Fitting a minibinder to ribosomal RNA methyltransferase H

A tryptophan stands out from one helix of the ribosomal RNA large subunit methyltransferase H of Prochlorococcus, and a 63-residue minibinder gathers around its ring. Nothing here has been assayed: the structures and all effects on binding are a model's predictions.

The target, possibly one domain of the protein: MINISHYKIIAVGKIKKLWIQEGIEMYRKRLPGLEIVEIKEKNKRKEEHTIKEIIGKNETLVTLNENGQSFTSTQLATKLLNSYNQKIFFVIGGASGLSPSINNSASWQLSLSPLTFPHEIARLLLIEQLYRAKNITQGGPYHKG

The starting binder: MEFNEEEFNELAKEVKGEPVEEFKEIFEELYKEAKKEPAAIAAVILKILRTLLRIFIRLYFNR

Here is the predicted structure of the unmutated complex.
């Protein structure tokens, strides 16, 4: 089974829109053990340094990048299930995106959309997709299709 | 999956205006971007918009 407590989200920037903040919290309450670390938006080099200090060595890094791999919800659930023993750090850039260095260091890159979404939307969508993946692997009613 | 503005506006009458306006702005921007794209890309974007709408409805209309 997917172990949500093995997942950490490192996100650059603040959530300013009320409905997005509430949406993230709604799903976070349903994902016990998920850690979300918000870091201040700075330059890409400083952000990369902070992110690398949080991740540590030998952990699975997944960056969100519109040029990354696209998955159906079922495919994403399968990918995460195949990695059930790993701690996974999901990294979401701020308004300026992530440096190429961080992206090139990733174990794999995840695309939620062929277009670059605002970072607040990307964070909400990731959390919803993790909840959906958990639901798929546990046979829950959230994913009906 | 079409955004039914009349149905949404009826549901939104009991919700404070700020979340509704925030959502409408983002939804309309993304819908506009979707219409500029080839059909395959537009379909992915529209699926994402459907997800966002369902989240908003769940938050404020408990559905």
């Amino acid at each position: 089974m997917i172990n949500i407590s093995h997942y950490k989200i490192i996100a650059v920037g603040k959530i300013k829109k009320l409905w997005i903040q509430e949406g993230i919290e709604m799903y976070r309450k349903r994902l016990p053990g998920l850690e979300i670390v918000e870091i201040k938006e700075k330059n890409k080099r400083k952000e990369e340094h902070t992110i690398k200090e949080i991740i540590g060595k030998n952990e699975t890094l997944v960056t969100l990048n519109e040029n990354g791999q696209s998955f159906t919800s079922t495919q994403l659930a399968t990918k995460l299930l195949n990695s059930y023993n790993q701690k996974i750090f999901f990294v979401i850039g701020g308004a300026s995106g992530l440096s190429p260095s961080i992206n090139n260091s990733a174990s794999w890159q995840l695309s939620l959309s062929p277009l670059t979404f605002p970072h607040e939307i990307a964070r909400l969508l990731l959390i919803e997709q993790l909840y959906r993946a958990k639901n798929i692997t546990q046979g829950g009613p959230y994913h009906k299709g | 999956m079409e955004f039914n503005e009349e149905e949404f506006n009826e549901l939104a009458k009991e919700v404070k205006g700020e979340p509704v306006e925030e959502f409408k702005e983002i939804f309309e921007e993304l819908y506009k971007e979707a219409k500029k794209e080839p059909a395959a890309i537009a379909a992915v974007i529209l699926k994402i918009l459907r997800t966002l709408l369902r989240i908003f409805i769940r938050l404020y209309f408990n559905r």

The binder's second and third helices flank that tryptophan, Trp19, and reach across to the target's Pro114, Leu115 and Phe117 loop. The starting design is our first lead.

With methionine in place of Pro19 and tyrosine in place of Glu37, is the binder tighter or looser? Prediction: much looser. Binder Pro19 grazes target Leu18 and Trp19, while Glu37 rests on target Leu115. The mutant has no reliable pose, so its contacts cannot say which substitution hurts.

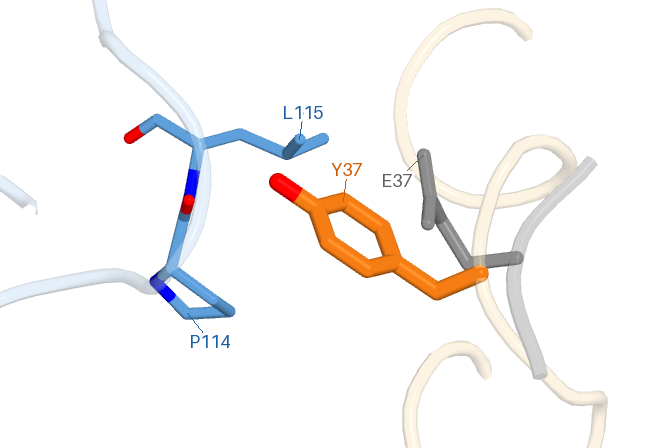
Tyrosine in place of Glu37 near target Pro114 and Leu115, overlaid on the earlier pose, with the old side chain gray, the new orange and target residues blue. Each close-up shows one of several predicted models, with close polar atoms joined by dashes; the text counts only contacts that most of the models share.

Is tryptophan in place of both Pro19 and Glu22 an improvement or a regression? Prediction: a large regression. Binder Glu22 hydrogen-bonds to the backbone of target Leu18 and Trp19. Tryptophan cannot accept those bonds, which may be why no convincing complex forms.

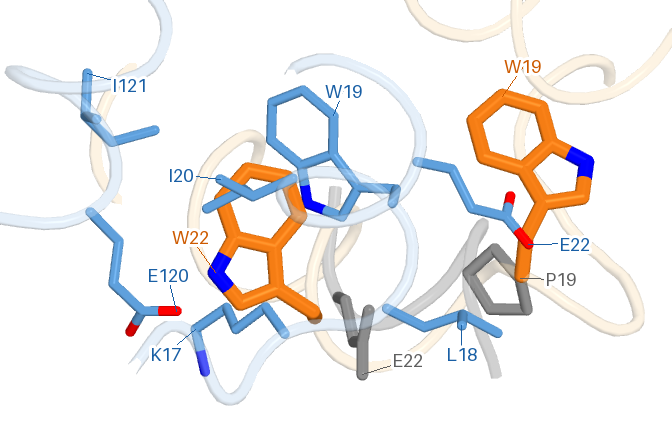
Tryptophans in place of Pro19 and Glu22, overlaid on the earlier pose near target Lys17, Leu18 and Trp19.

Could histidine in place of Leu52 and lysine in place of Arg58 tighten the hold? Prediction: no, a far looser hold, with no dependable pose. Binder Leu52 lies against target Ile121 and Leu125, and Arg58 against target Met26. A polar ring probably suits that greasy leucine site poorly, though the lysine may also contribute.

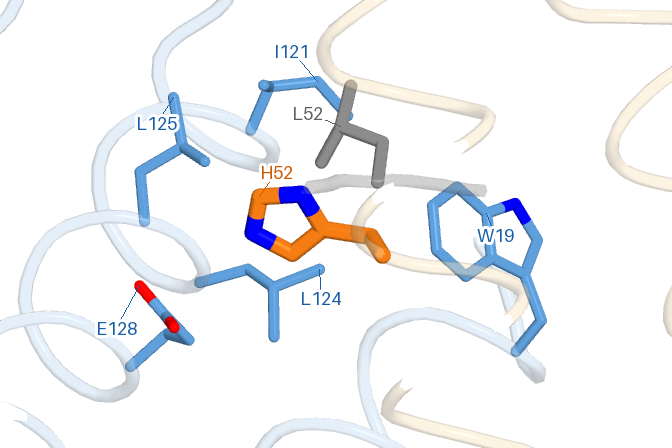
Histidine in place of Leu52 near target Ile121 and Leu125.

Do methionine in place of Glu33 and glutamine in place of Glu37 make binding tighter or looser? Prediction: tighter. Binder Glu33 only brushes target Leu115, whereas methionine settles against it, and glutamine keeps position 37's contact there. Binder Tyr60 also gains packing against target Glu22. Removing two charges beside a leucine plausibly helps, and both substitutions enter the current lead.

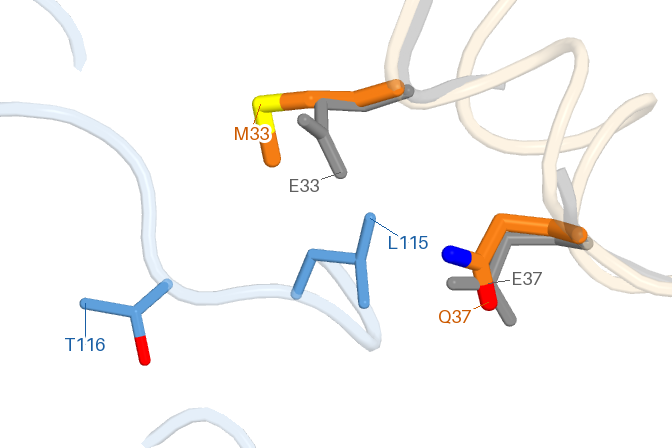
Methionine in place of Glu33 and glutamine in place of Glu37, beside target Leu115 and Thr116.

Does aspartate in place of both Glu14 and Ile26 improve on the current lead or fall behind? Prediction: an improvement. Like the isoleucine, binder Asp26 touches target Lys17, Trp19 and Ile121, but it adds a salt bridge to the lysine and a hydrogen bond to the tryptophan. Position 14 makes no lasting contact either way, so Asp26 is the likelier cause. Both are carried forward.

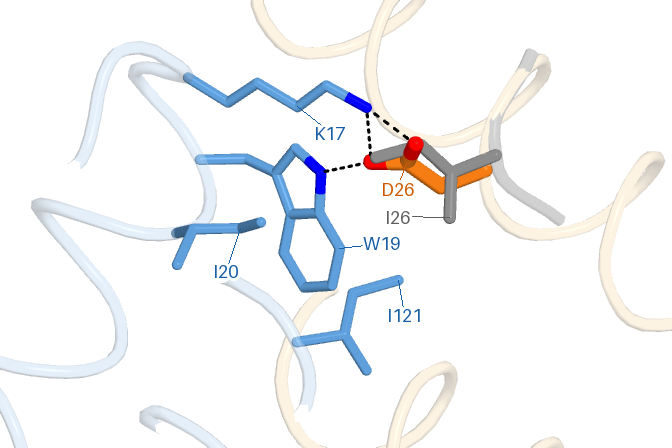
Aspartate in place of Ile26 among target Lys17, Trp19 and Ile121.

Could glutamine in place of Ile41 and leucine in place of Phe56 strengthen the grip? Prediction: no, a looser grip. Binder position 41 still meets target Pro114, but leucine loses the phenylalanine's contact with target Trp19, perhaps for lack of reach. Binder Glu22 and Asp26 also lose packing on target Leu18 and Ile121, respectively.

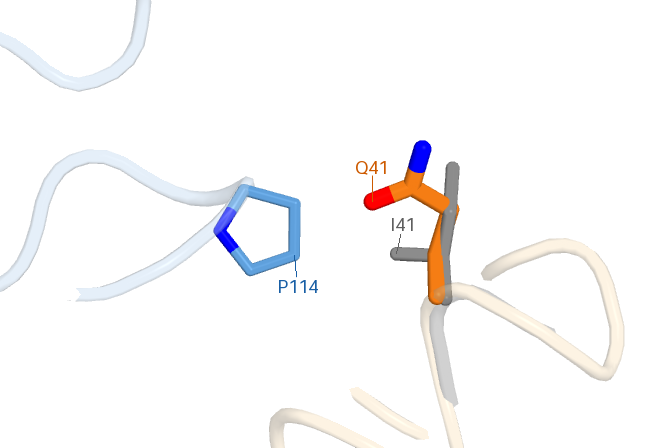
Glutamine in place of Ile41 beside target Pro114.

Is a mutant with leucine in place of Pro19 and lysine in place of Leu59 tighter or looser? Prediction: much looser, without a trustworthy pose. In the current lead, binder Pro19 sits against target Leu18 and Trp19, and Leu59 covers target Glu22, Gly23 and Met26. Lysine could in principle pair with that glutamate, but may put its charge on a largely nonpolar patch.

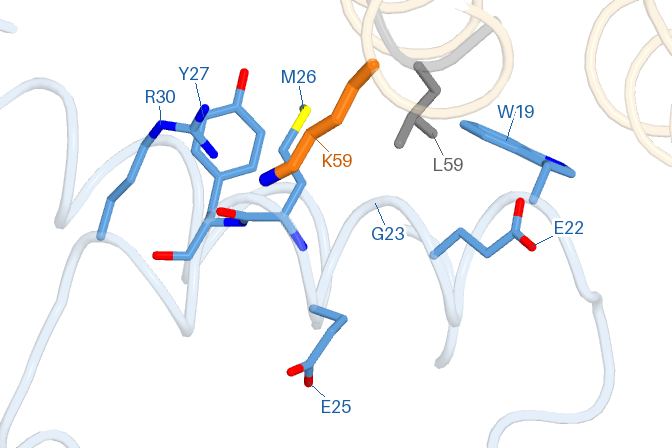
Lysine in place of Leu59, overlaid on the earlier pose near target Glu22, Gly23 and Met26.

Are phenylalanine in place of Val44 and tyrosine in place of Ile45 a step forward or back? Prediction: a step back. The rings keep their respective contacts with target Pro114 and Leu115, and the tyrosine adds target Phe117. However, binder Met33 loses Leu115, Asp26 loses target Ile121, and Ile41 shifts from Pro114 to Leu115. The added bulk seems to displace its neighbors.

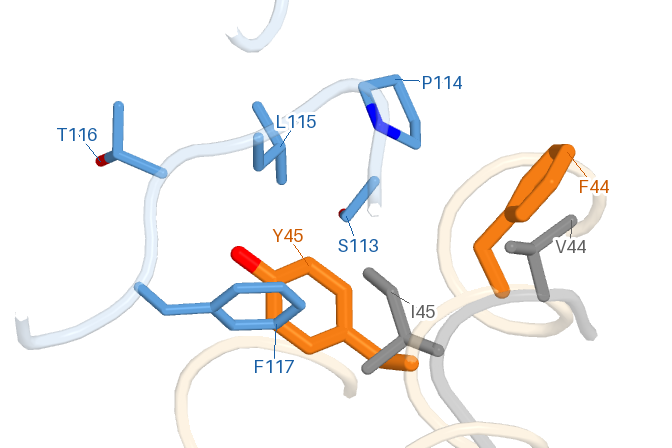
Phenylalanine in place of Val44 and tyrosine in place of Ile45, along target Pro114, Leu115 and Phe117.

Might tryptophan in place of Leu30 and asparagine in place of Leu59 hold the target more firmly? Prediction: no, far more loosely. Binder position 30 extends its reach from target Phe117 to Trp19 and Ile121, while 59 loses target Gly23. Binder Glu22 loses its backbone hydrogen bond to target Trp19, and Asp26 its packing on that ring, suggesting that the new tryptophan crowds them.

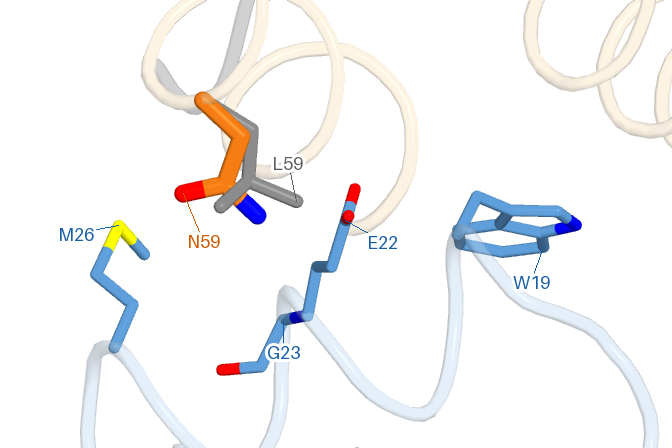
Asparagine in place of Leu59 near target Glu22, Gly23 and Met26.

Do tyrosine in place of Thr51 and valine in place of Arg58 tighten or loosen binding? Prediction: they loosen it greatly. Binder Thr51 rests on target Glu128, but tyrosine merely skims target Ser73, Gln129 and Arg132. Binder Arg58 spans target Met26 and Tyr142 in the current lead, and valine, presumably too short, keeps only Met26.

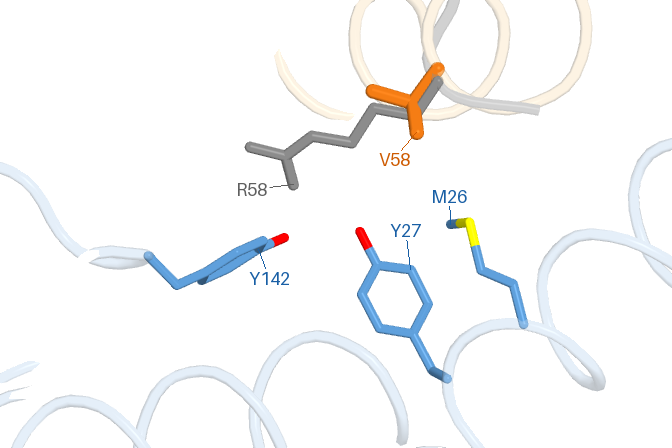
Valine in place of Arg58 with target Met26, Tyr27 and Tyr142.

With lysine in place of Glu22 and tryptophan in place of Arg58, does binding improve or regress? Prediction: it regresses sharply. The binder's new lysine loses the backbone hydrogen bonds and hardly reaches target Trp19, possibly repelled by target Lys17. The tryptophan keeps target Met26 but trades Tyr142 for Tyr27 and Arg30.

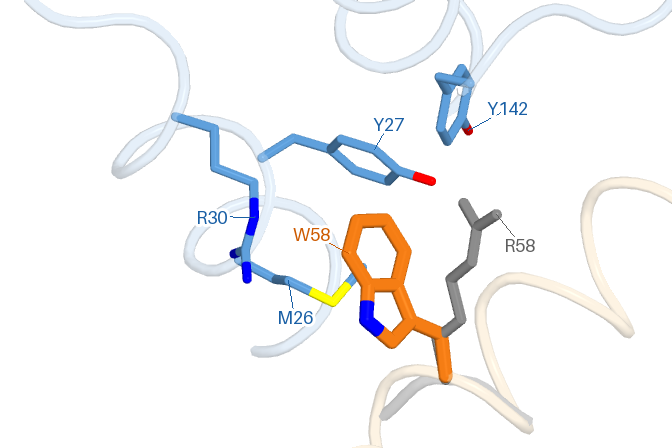
Tryptophan in place of Arg58 among target Met26, Tyr27, Arg30 and Tyr142.

Could tryptophan in place of Glu22 and isoleucine in place of Phe23 give a tighter hold? Prediction: no, a much looser one, with no settled pose. The binder gives up both its hydrogen-bonding glutamate and an aromatic partner for target Trp19, and either loss could matter.

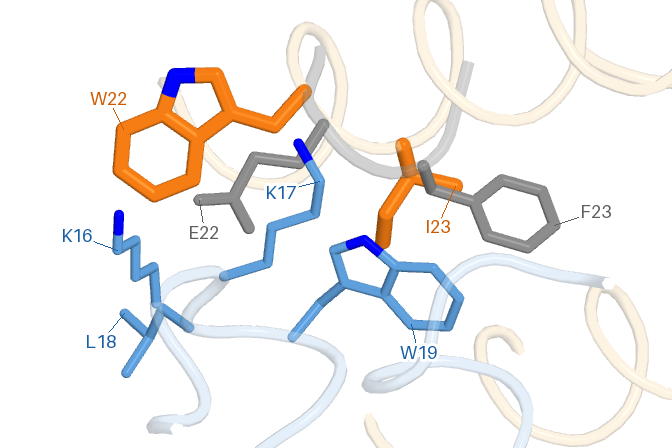
Tryptophan in place of Glu22 and isoleucine in place of Phe23, near target Lys17, Leu18 and Trp19.

Is the binder tighter or looser with tryptophan in place of Phe23 and lysine in place of Leu59? Prediction: far looser, and its placement is uncertain. Binder position 23 stays aromatic but may be too large beside target Trp19, and lysine again replaces the nonpolar cover on target Gly23 and Met26.

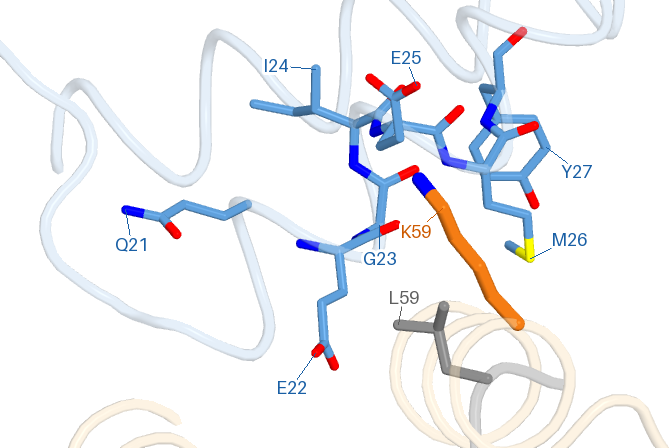
Lysine in place of Leu59, overlaid on the earlier pose along target Glu22, Gly23 and Met26.

Are valine in place of Glu22 and tryptophan in place of Phe23 a gain or a loss? Prediction: a heavy loss, with no credible pose. Small and large replacements for binder Glu22 have now fared alike, which points to the missing carboxylate, although each came with a second substitution.

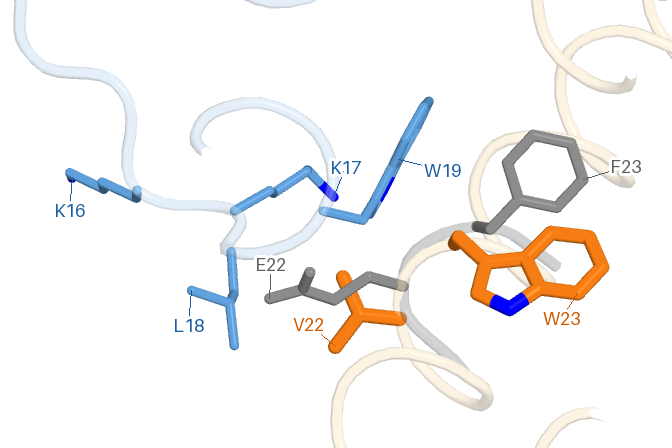
Valine in place of Glu22 and tryptophan in place of Phe23, near target Lys17, Leu18 and Trp19.

Could lysine in place of Glu18 and valine in place of Leu59 firm up the hold? Prediction: yes, a tighter hold. Binder position 18 has no consistent target contact before or after. Valine keeps target Glu22 and Met26 and gives up Gly23, so the contacts do not explain the gain. Unlike lysine or asparagine, though, it keeps position 59 nonpolar. Both substitutions join the current lead.

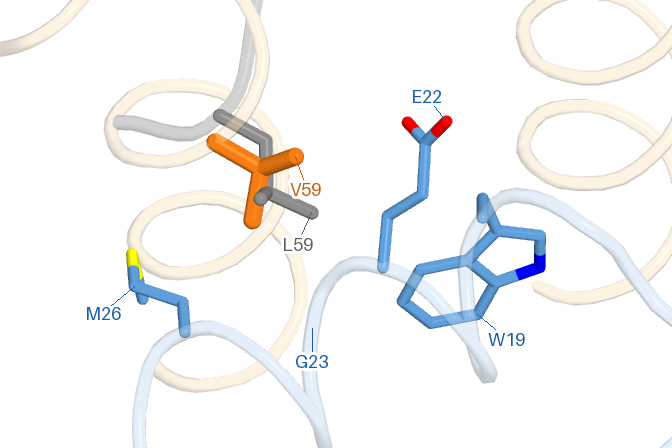
Valine in place of Leu59 near target Glu22, Gly23 and Met26.

Do leucine in place of Phe23 and phenylalanine in place of Ile48 make a tighter or looser binder? Prediction: a much looser one. Leucine still touches target Trp19, and the new ring keeps target Phe117 and Leu125 while exchanging Ser113 for Leu112. Binder Lys18 gains target Leu18 as Pro19 loses it, and binder Val44 leaves target Pro114. The ring may be prying the binder out of position.

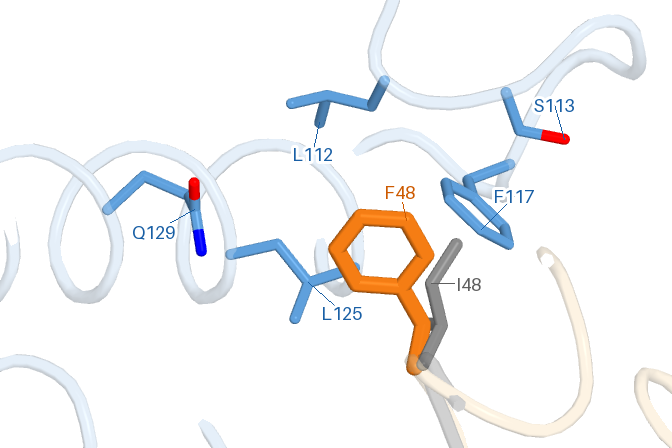
Phenylalanine in place of Ile48 among target Leu112, Ser113, Phe117 and Leu125.

The best design overall carries Asp14, Lys18, Asp26, Met33, Gln37 and Val59. It is predicted to bind far better than the start, with a confidently modelled interface.

Its sequence: MEFNEEEFNELAKDVKGKPVEEFKEDFEELYKMAKKQPAAIAAVILKILRTLLRIFIRVYFNR

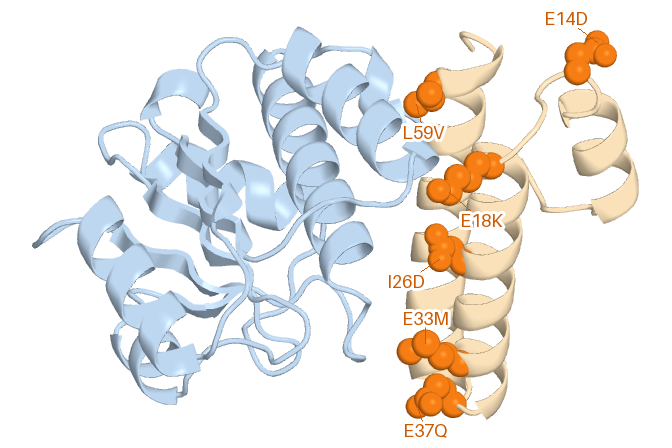
The final complex, with the target pale blue, the binder pale orange and side chains that differ from the start as orange spheres.

So what does this target want? Because substitutions came in pairs, each preference is an inference. Around target Trp19, the predictions favor binder Pro19, aromatic Phe23, Phe56 and Tyr60, and two acids: Glu22 for the target's backbone and Asp26 for its Lys17 and tryptophan ring. Across target Pro114, Leu115, Phe117, Ile121 and Leu125, they favor aliphatic side chains at binder positions 30, 33, 41, 44, 45, 48 and 52, with neutral glutamine at 37. Near target Met26 they favor a compact nonpolar residue at binder 59 and the long Arg58, while binder Thr51 and Ile55 meet target Glu128.

The predictions disfavor replacing binder Glu22 or Phe23, putting polar side chains at 52 or 59, and adding bulk: every mutant that introduces an aromatic ring is predicted to bind more weakly, even when that ring finds new contacts.